Scientist: The target is a HicB family protein from Lactobacillus: MSLLTYKGYQGTIETEDDILFGEVLGLENTFISYEGKTLAELKQDFKAGIDDYLENCQLEHEKPECPNKDRAKI

The starting minibinder is: PPLSREEKRELIRRLKEELRELGEKYGAYKVVIKIEEDPDLDRNIRVLERIIRKVREIGKKRKIEQIYVNLN

Predicted starting complex, target first:
Amino acid sequence: MSLLTYKGYQGTIETEDDILFGEVLGLENTFISYEGKTLAELKQDFKAGIDDYLENCQLEHEKPECPNKDRAKI
Amino acid sequence: PPLSREEKRELIRRLKEELRELGEKYGAYKVVIKIEEDPDLDRNIRVLERIIRKVREIGKKRKIEQIYVNLN
Repeated sequence: MSLLTYKGYQGTIETEDDILFGEVLGLENTFISYEGKTLAELKQDFKAGIDDYLENCQLEHEKPECPNKDRAKI
Repeated sequence: PPLSREEKRELIRRLKEELRELGEKYGAYKVVIKIEEDPDLDRNIRVLERIIRKVREIGKKRKIEQIYVNLN
């Protein structure tokens, strides 16, 4: 229904085999996935995944990829 | 017979290794996998298998430079 949002990133909410999961949208060169048993856990994992990504970029002196809004469209 | 808990842990290790190899095959110079062990090891296995399928699907279409997998 709605997309997850955090720190300017958007992510999908999907389900398969009773697992909630998703991926961050609009990134050309980076794949970020997250999973959860409930929507609350999915949101928590989404935020943690983005925080981990950003922390890694900072440690390695890389600029985080900004979402391409055209790729984030349905 | 069903896999023992130790056999499931080994399968999880192998699936993580497979994911790293698959990422490198598709051009990834970085694969970060942060999955906390779930009391239900079958769930960890299903998550990893799904991610591998997704990465393979994406890799057929485009280069993937970085992969981050998070399950806390």

Colleague: All the structures and binding effects here are computed, and confirming them would take experiments.

Scientist: What happens to binding in the K34F variant?

Colleague: It likely goes down. Lys34, in the binder's first strand, lies against the target's Asp52 and forms a salt bridge with it. Phenylalanine still touches Asp52 but has no charge to pair with it, which probably explains the drop.

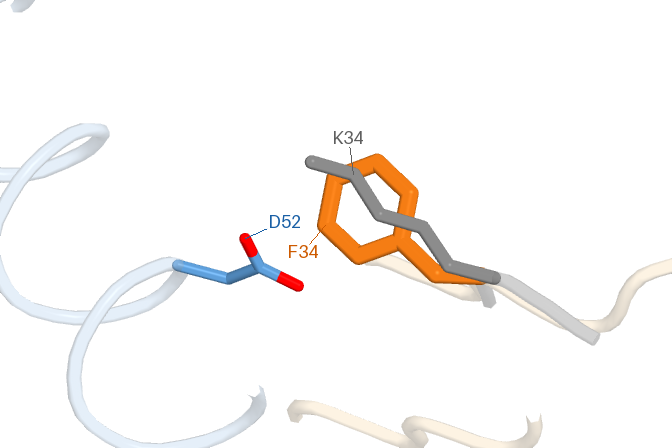
K34F is shown beside target Asp52, with the old side chain gray, the new one orange and the target blue. Each close-up shows one of several predicted models, with close polar atoms joined by dashes; some don't hold up in repeat predictions, and the text doesn't count them.

Scientist: What does I64Y do to affinity for the target?

Colleague: It is predicted to reduce it sharply. The binder's loop residue Ile64 only grazes target Asn29 and Phe31, yet with tyrosine no reliable bound arrangement emerges. Those light contacts don't explain the loss; perhaps the loop cannot accommodate the larger ring.

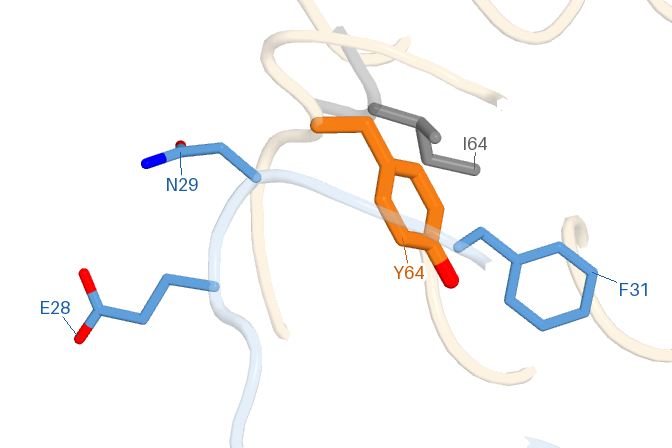
I64Y is shown with target Glu28, Asn29 and Phe31.

Scientist: True or false: with K63R, the binder no longer binds as well as the best design so far.

Colleague: False; it is expected to bind about as well. At this binder loop position, lysine and arginine alike just brush target Glu28, and the positive charge is preserved. The edit is not kept.

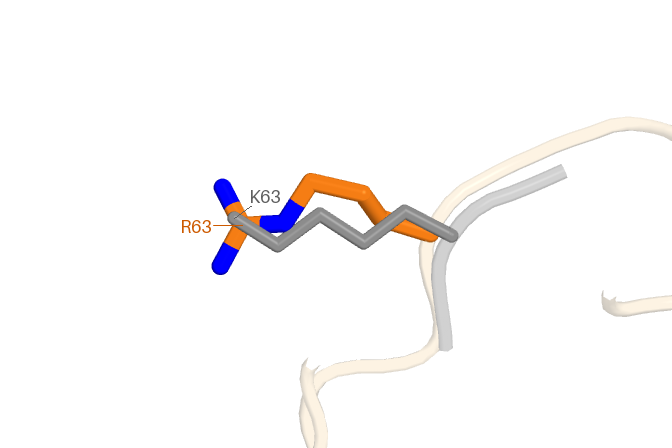
K63R is shown with no target residue near enough to draw.

Scientist: If we swap in Y68T, does the binder hold onto the target any differently?

Colleague: Yes, its predicted hold is far weaker. Tyr68, in the binder's second strand, nestles against target Thr30, Ile32, Tyr53 and Asn56 and hydrogen-bonds to Asn56, while its backbone pairs with target Phe31 and Ser33. The threonine variant cannot be placed with confidence, plausibly because so short a side chain leaves that surface uncovered.

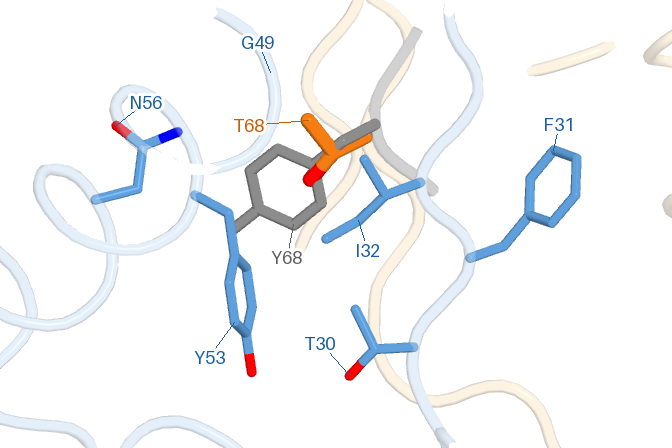
Y68T is shown among target Thr30, Phe31, Ile32, Tyr53 and Asn56.

Scientist: Does the E65S variant bind less well than the best design so far?

Colleague: Yes, less well, by prediction. The binder's loop residue Glu65 touches target Asn29 and shares a backbone hydrogen bond with it, and serine does both too. Binder Asn70 loses contact with target Asp45, but nothing at the edited position explains the decline.

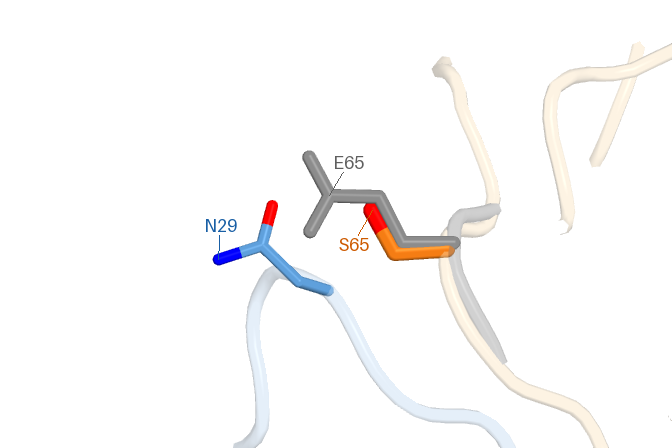
E65S is shown next to target Asn29.

Scientist: What happens to binding in the K30V variant?

Colleague: It likely goes down. From the binder's first strand, Lys30 hydrogen-bonds to target Asn56 and forms salt bridges with target Glu60 and Glu62. The variant's placement is uncertain, but a short, nonpolar valine could supply none of those bonds.

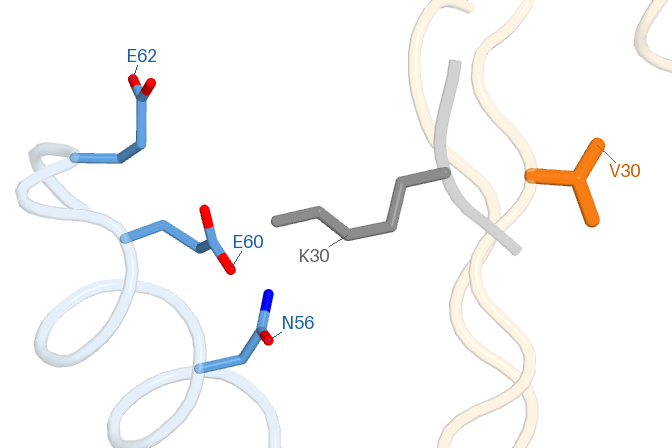
K30V is shown with target Asn56, Glu60 and Glu62.

Scientist: What does N70H do to affinity?

Colleague: It leaves predicted affinity about where it is. Asn70, in the binder's second strand, pairs its backbone with target Ser33 and rests on target Asp45, Ala48 and Gly49. Histidine keeps all that and adds hydrogen bonds to target Asp45 and Asp52. The new bonds may only repay the cost of displacing water, and Asn70 stays.

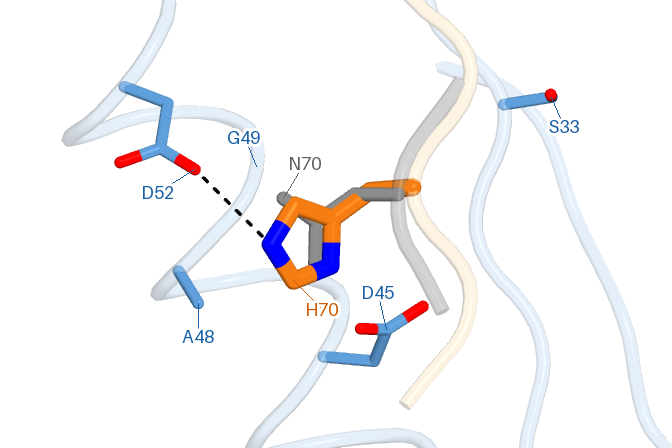
N70H is shown with target Ser33, Asp45, Ala48, Gly49 and Asp52.

Scientist: True or false: with Y68N, the binder no longer binds as well as the best design so far.

Colleague: True, it is modelled to bind less well. Asparagine preserves the backbone pairing and touches target Ile32, but gives up tyrosine's contacts with target Thr30, Tyr53 and Asn56. Binder Lys30 and Ile67 lose contacts too, suggesting that the ring also helps seat its neighbours.

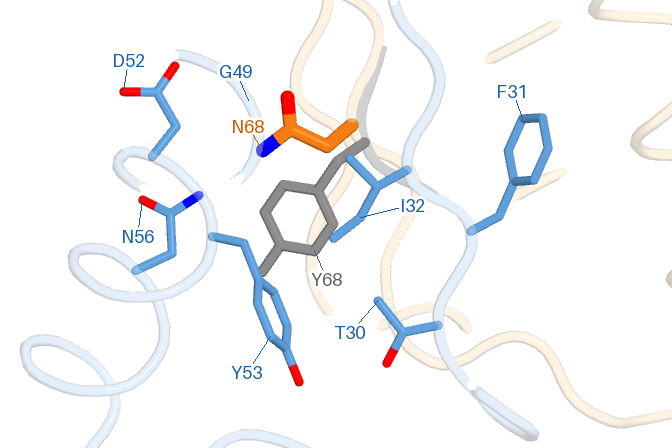
Y68N is shown among target Thr30, Phe31, Ile32, Tyr53 and Asn56.

Scientist: If we swap in R50F, does the binder hold on any differently?

Colleague: Not really; the computed hold is much the same, so Arg50 stays. This arginine, in the binder's second helix, lies on target Phe21 and forms a salt bridge with target Glu35. Phenylalanine loses the bridge but touches both Phe21 and target Glu16, so its packing may compensate.

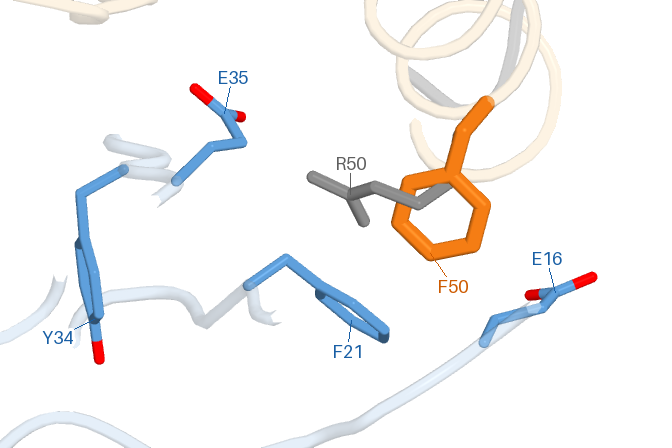
R50F is shown with target Glu16, Phe21, Tyr34 and Glu35.

Scientist: Does the R50Q variant bind less well than the best design so far?

Colleague: Yes, far less well in the prediction, which finds no dependable complex. Glutamine has neither arginine's charge for target Glu35 nor phenylalanine's ring for target Phe21, so it may lack either way of holding this patch.

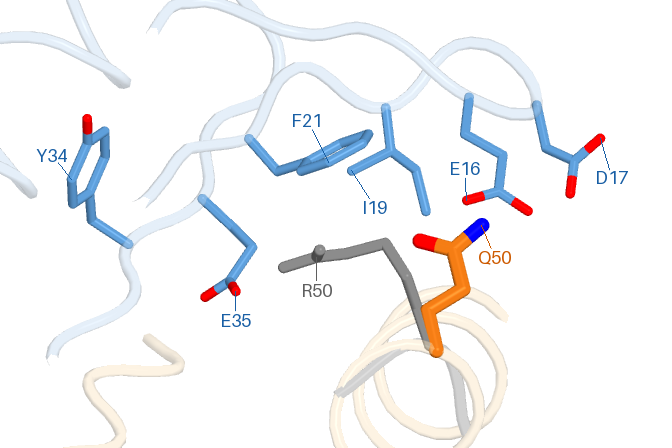
R50Q is overlaid on the earlier design's pose, near target Glu16, Ile19, Phe21 and Glu35.

Scientist: What happens to binding in the R50T variant?

Colleague: It likely goes down. Threonine still touches target Phe21 but loses the bridge to target Glu35, and is probably too small to make up for that by packing. The contacts don't show why it fares better than glutamine.

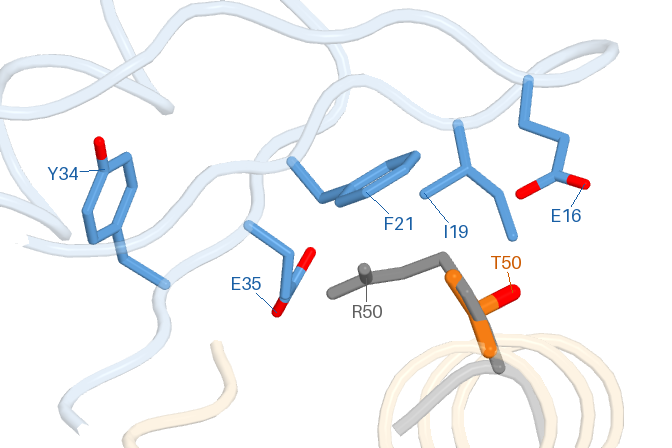
R50T is shown with target Glu16, Ile19, Phe21, Tyr34 and Glu35.

Scientist: What does Y68L do to affinity?

Colleague: It greatly reduces predicted affinity, leaving the bound arrangement unresolved. Hydrophobicity alone seems unable to replace tyrosine's broad contact around target Ile32 and Tyr53 and its hydrogen bond to target Asn56. Why asparagine costs less than leucine or threonine is unclear.

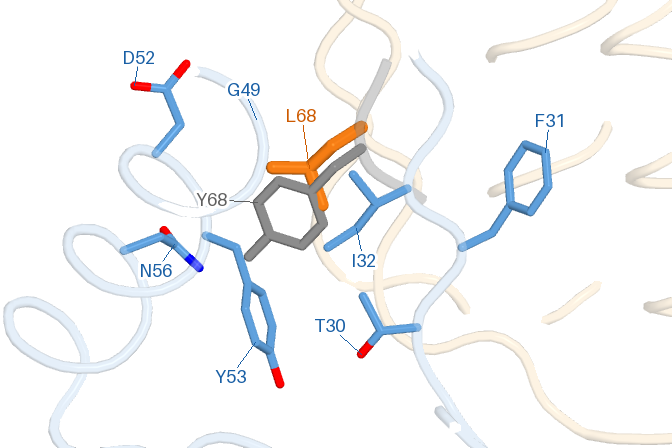
Y68L is shown among target Thr30, Phe31, Ile32, Tyr53 and Asn56.

Scientist: True or false: with R43M, the binder no longer binds as well as the best design so far.

Colleague: False; it is predicted to bind far better. Arg43, in the binder's second helix, presses its positive charge close to that of target Lys37. Neutral methionine fits against target Ile19, Gly36 and Lys37, probably relieving repulsion while adding nonpolar contact. Lys37 also switches its salt bridge from binder Asp38 to binder Asp40. R43M is carried forward.

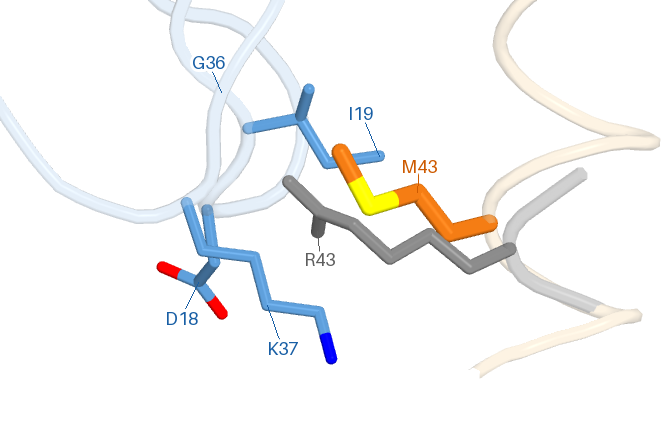
R43M is shown with target Asp18, Ile19, Gly36 and Lys37.

Scientist: If we add E65D to that design, does it hold on any differently?

Colleague: Not really; the expected hold is about the same, and Glu65 stays. Aspartate keeps the contact and backbone bond with target Asn29. Since serine keeps them too yet does worse, the negative charge may be what matters here.

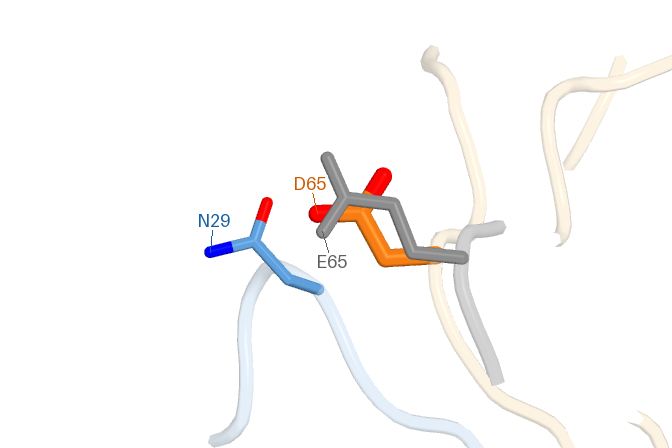
E65D is shown next to target Asn29.

Scientist: Does the R53V variant bind less well than the best design so far?

Colleague: Yes, it is computed to bind less well. Arg53 reaches from the binder's second helix to form a salt bridge with target Glu16. Valine makes no lasting contact with the target, presumably for want of both reach and charge.

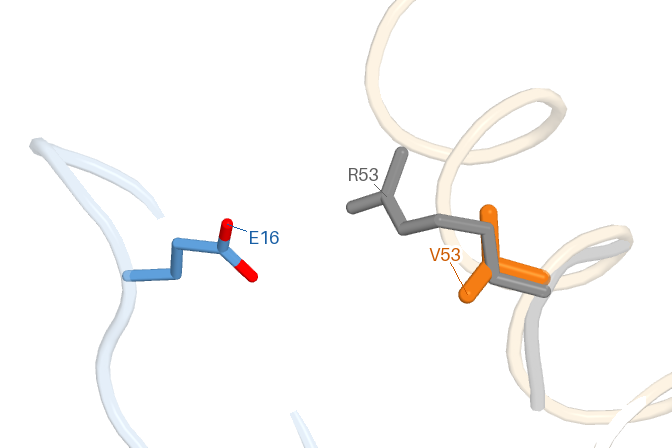
R53V is shown beside target Glu16.

Scientist: What happens to binding in the K54R variant?

Colleague: It likely goes up, and K54R joins R43M in the best design so far. In the binder's second helix, lysine and arginine both form a salt bridge with target Glu23 and lean on target Phe31. Unchanged partners don't explain the gain, though arginine's flat, charged end may suit an acid beside an aromatic ring better.

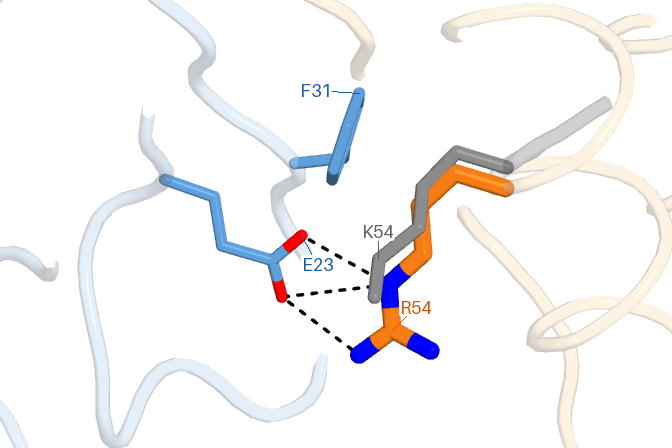
K54R is shown with target Glu23 and Phe31.

Scientist: What does I67K do to affinity?

Colleague: It is predicted to reduce it severely. Ile67, in the binder's second strand, sits against target Phe31, as do binder Val55 and Ile58. Lysine gives no trustworthy complex, probably because it puts a charge into this hydrophobic cluster.

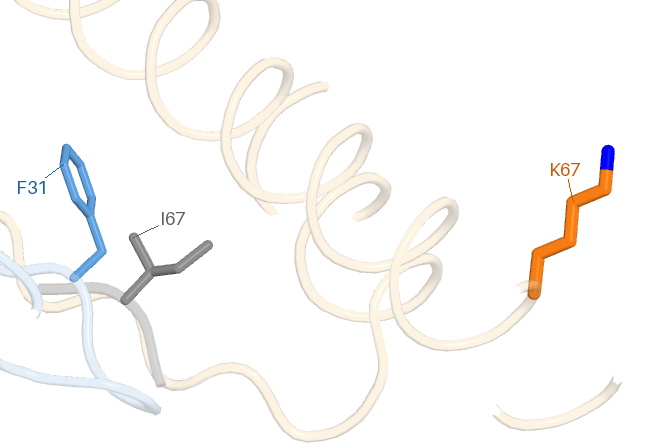
I67K is overlaid on the earlier design's pose, beside target Phe31.

Scientist: True or false: with K34F on top of R43M+K54R, the binder no longer binds as well as the best design so far.

Colleague: True, it is expected to bind less well. Phenylalanine again touches target Asp52 without the salt bridge. Seeing this in both backgrounds strengthens the case that lysine's charge matters.

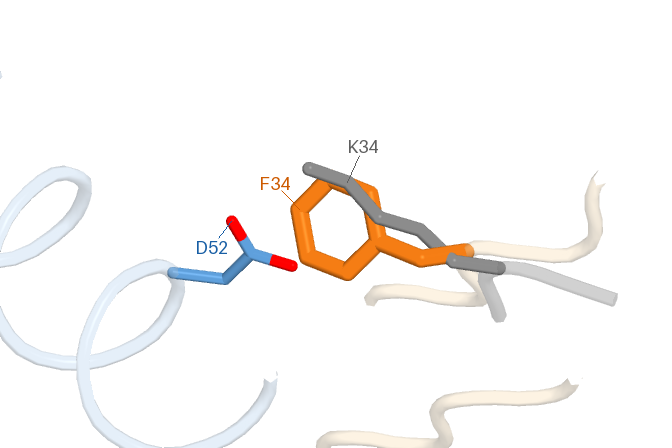
K34F is shown beside target Asp52.

Scientist: If we swap in L71Y, does the binder hold on any differently?

Colleague: Yes, it is predicted to hold on better, and the edit is kept. Leucine and tyrosine, in the binder's second strand, both rest against target Glu35. Nearby, target Lys37 returns its salt bridge from binder Asp40 to binder Asp38. A broad ring with a polar tip may suit this polar surface, but the contacts don't settle the reason.

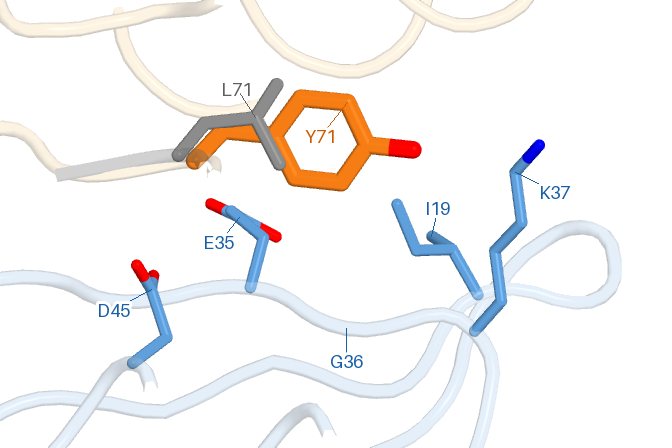
L71Y is shown with target Ile19, Glu35, Gly36, Lys37 and Asp45.

Scientist: Which design is best overall?

Colleague: It is R43M+K54R+L71Y, predicted to bind far better than the start, with a confidently modelled interface: PPLSREEKRELIRRLKEELRELGEKYGAYKVVIKIEEDPDLDMNIRVLERIIRRVREIGKKRKIEQIYVNYN

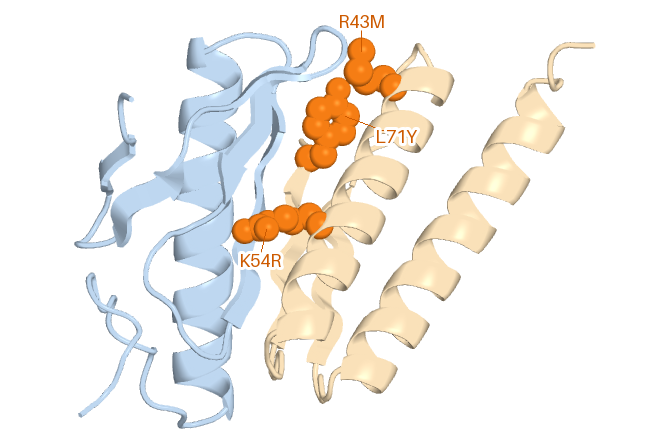
The whole final complex shows the target in pale blue and the binder in pale orange, with the R43M+K54R+L71Y side chains as orange spheres.

Scientist: So what does this target want from a binder?

Colleague: The predictions favor a binder strand and adjoining loop that pair, backbone to backbone, with target Asn29, Phe31, Ser33 and Glu35. On that strand they favor tyrosine at 68, where every replacement tried does worse, and tyrosine over leucine at 71. Binder Val55, Ile58 and Ile67 supply hydrophobic cover for target Phe31, though only position 67 is tested.

Around that core, they favor long, positive binder side chains facing the target's acids: Lys30 at Glu60, Lys34 at Asp52, Arg53 at Glu16 and Arg54 at Glu23. Binder position 50 takes arginine or phenylalanine against target Phe21, and 65 takes either acidic residue. Near target Lys37 and Ile19 the preference changes, and neutral methionine suits binder position 43 far better than arginine.

The predictions argue against a positive charge beside target Lys37, nonpolar replacements at binder positions 30, 34 and 53, glutamine or threonine at 50, tyrosine at 64, serine at 65, and lysine in the hydrophobic cluster at 67.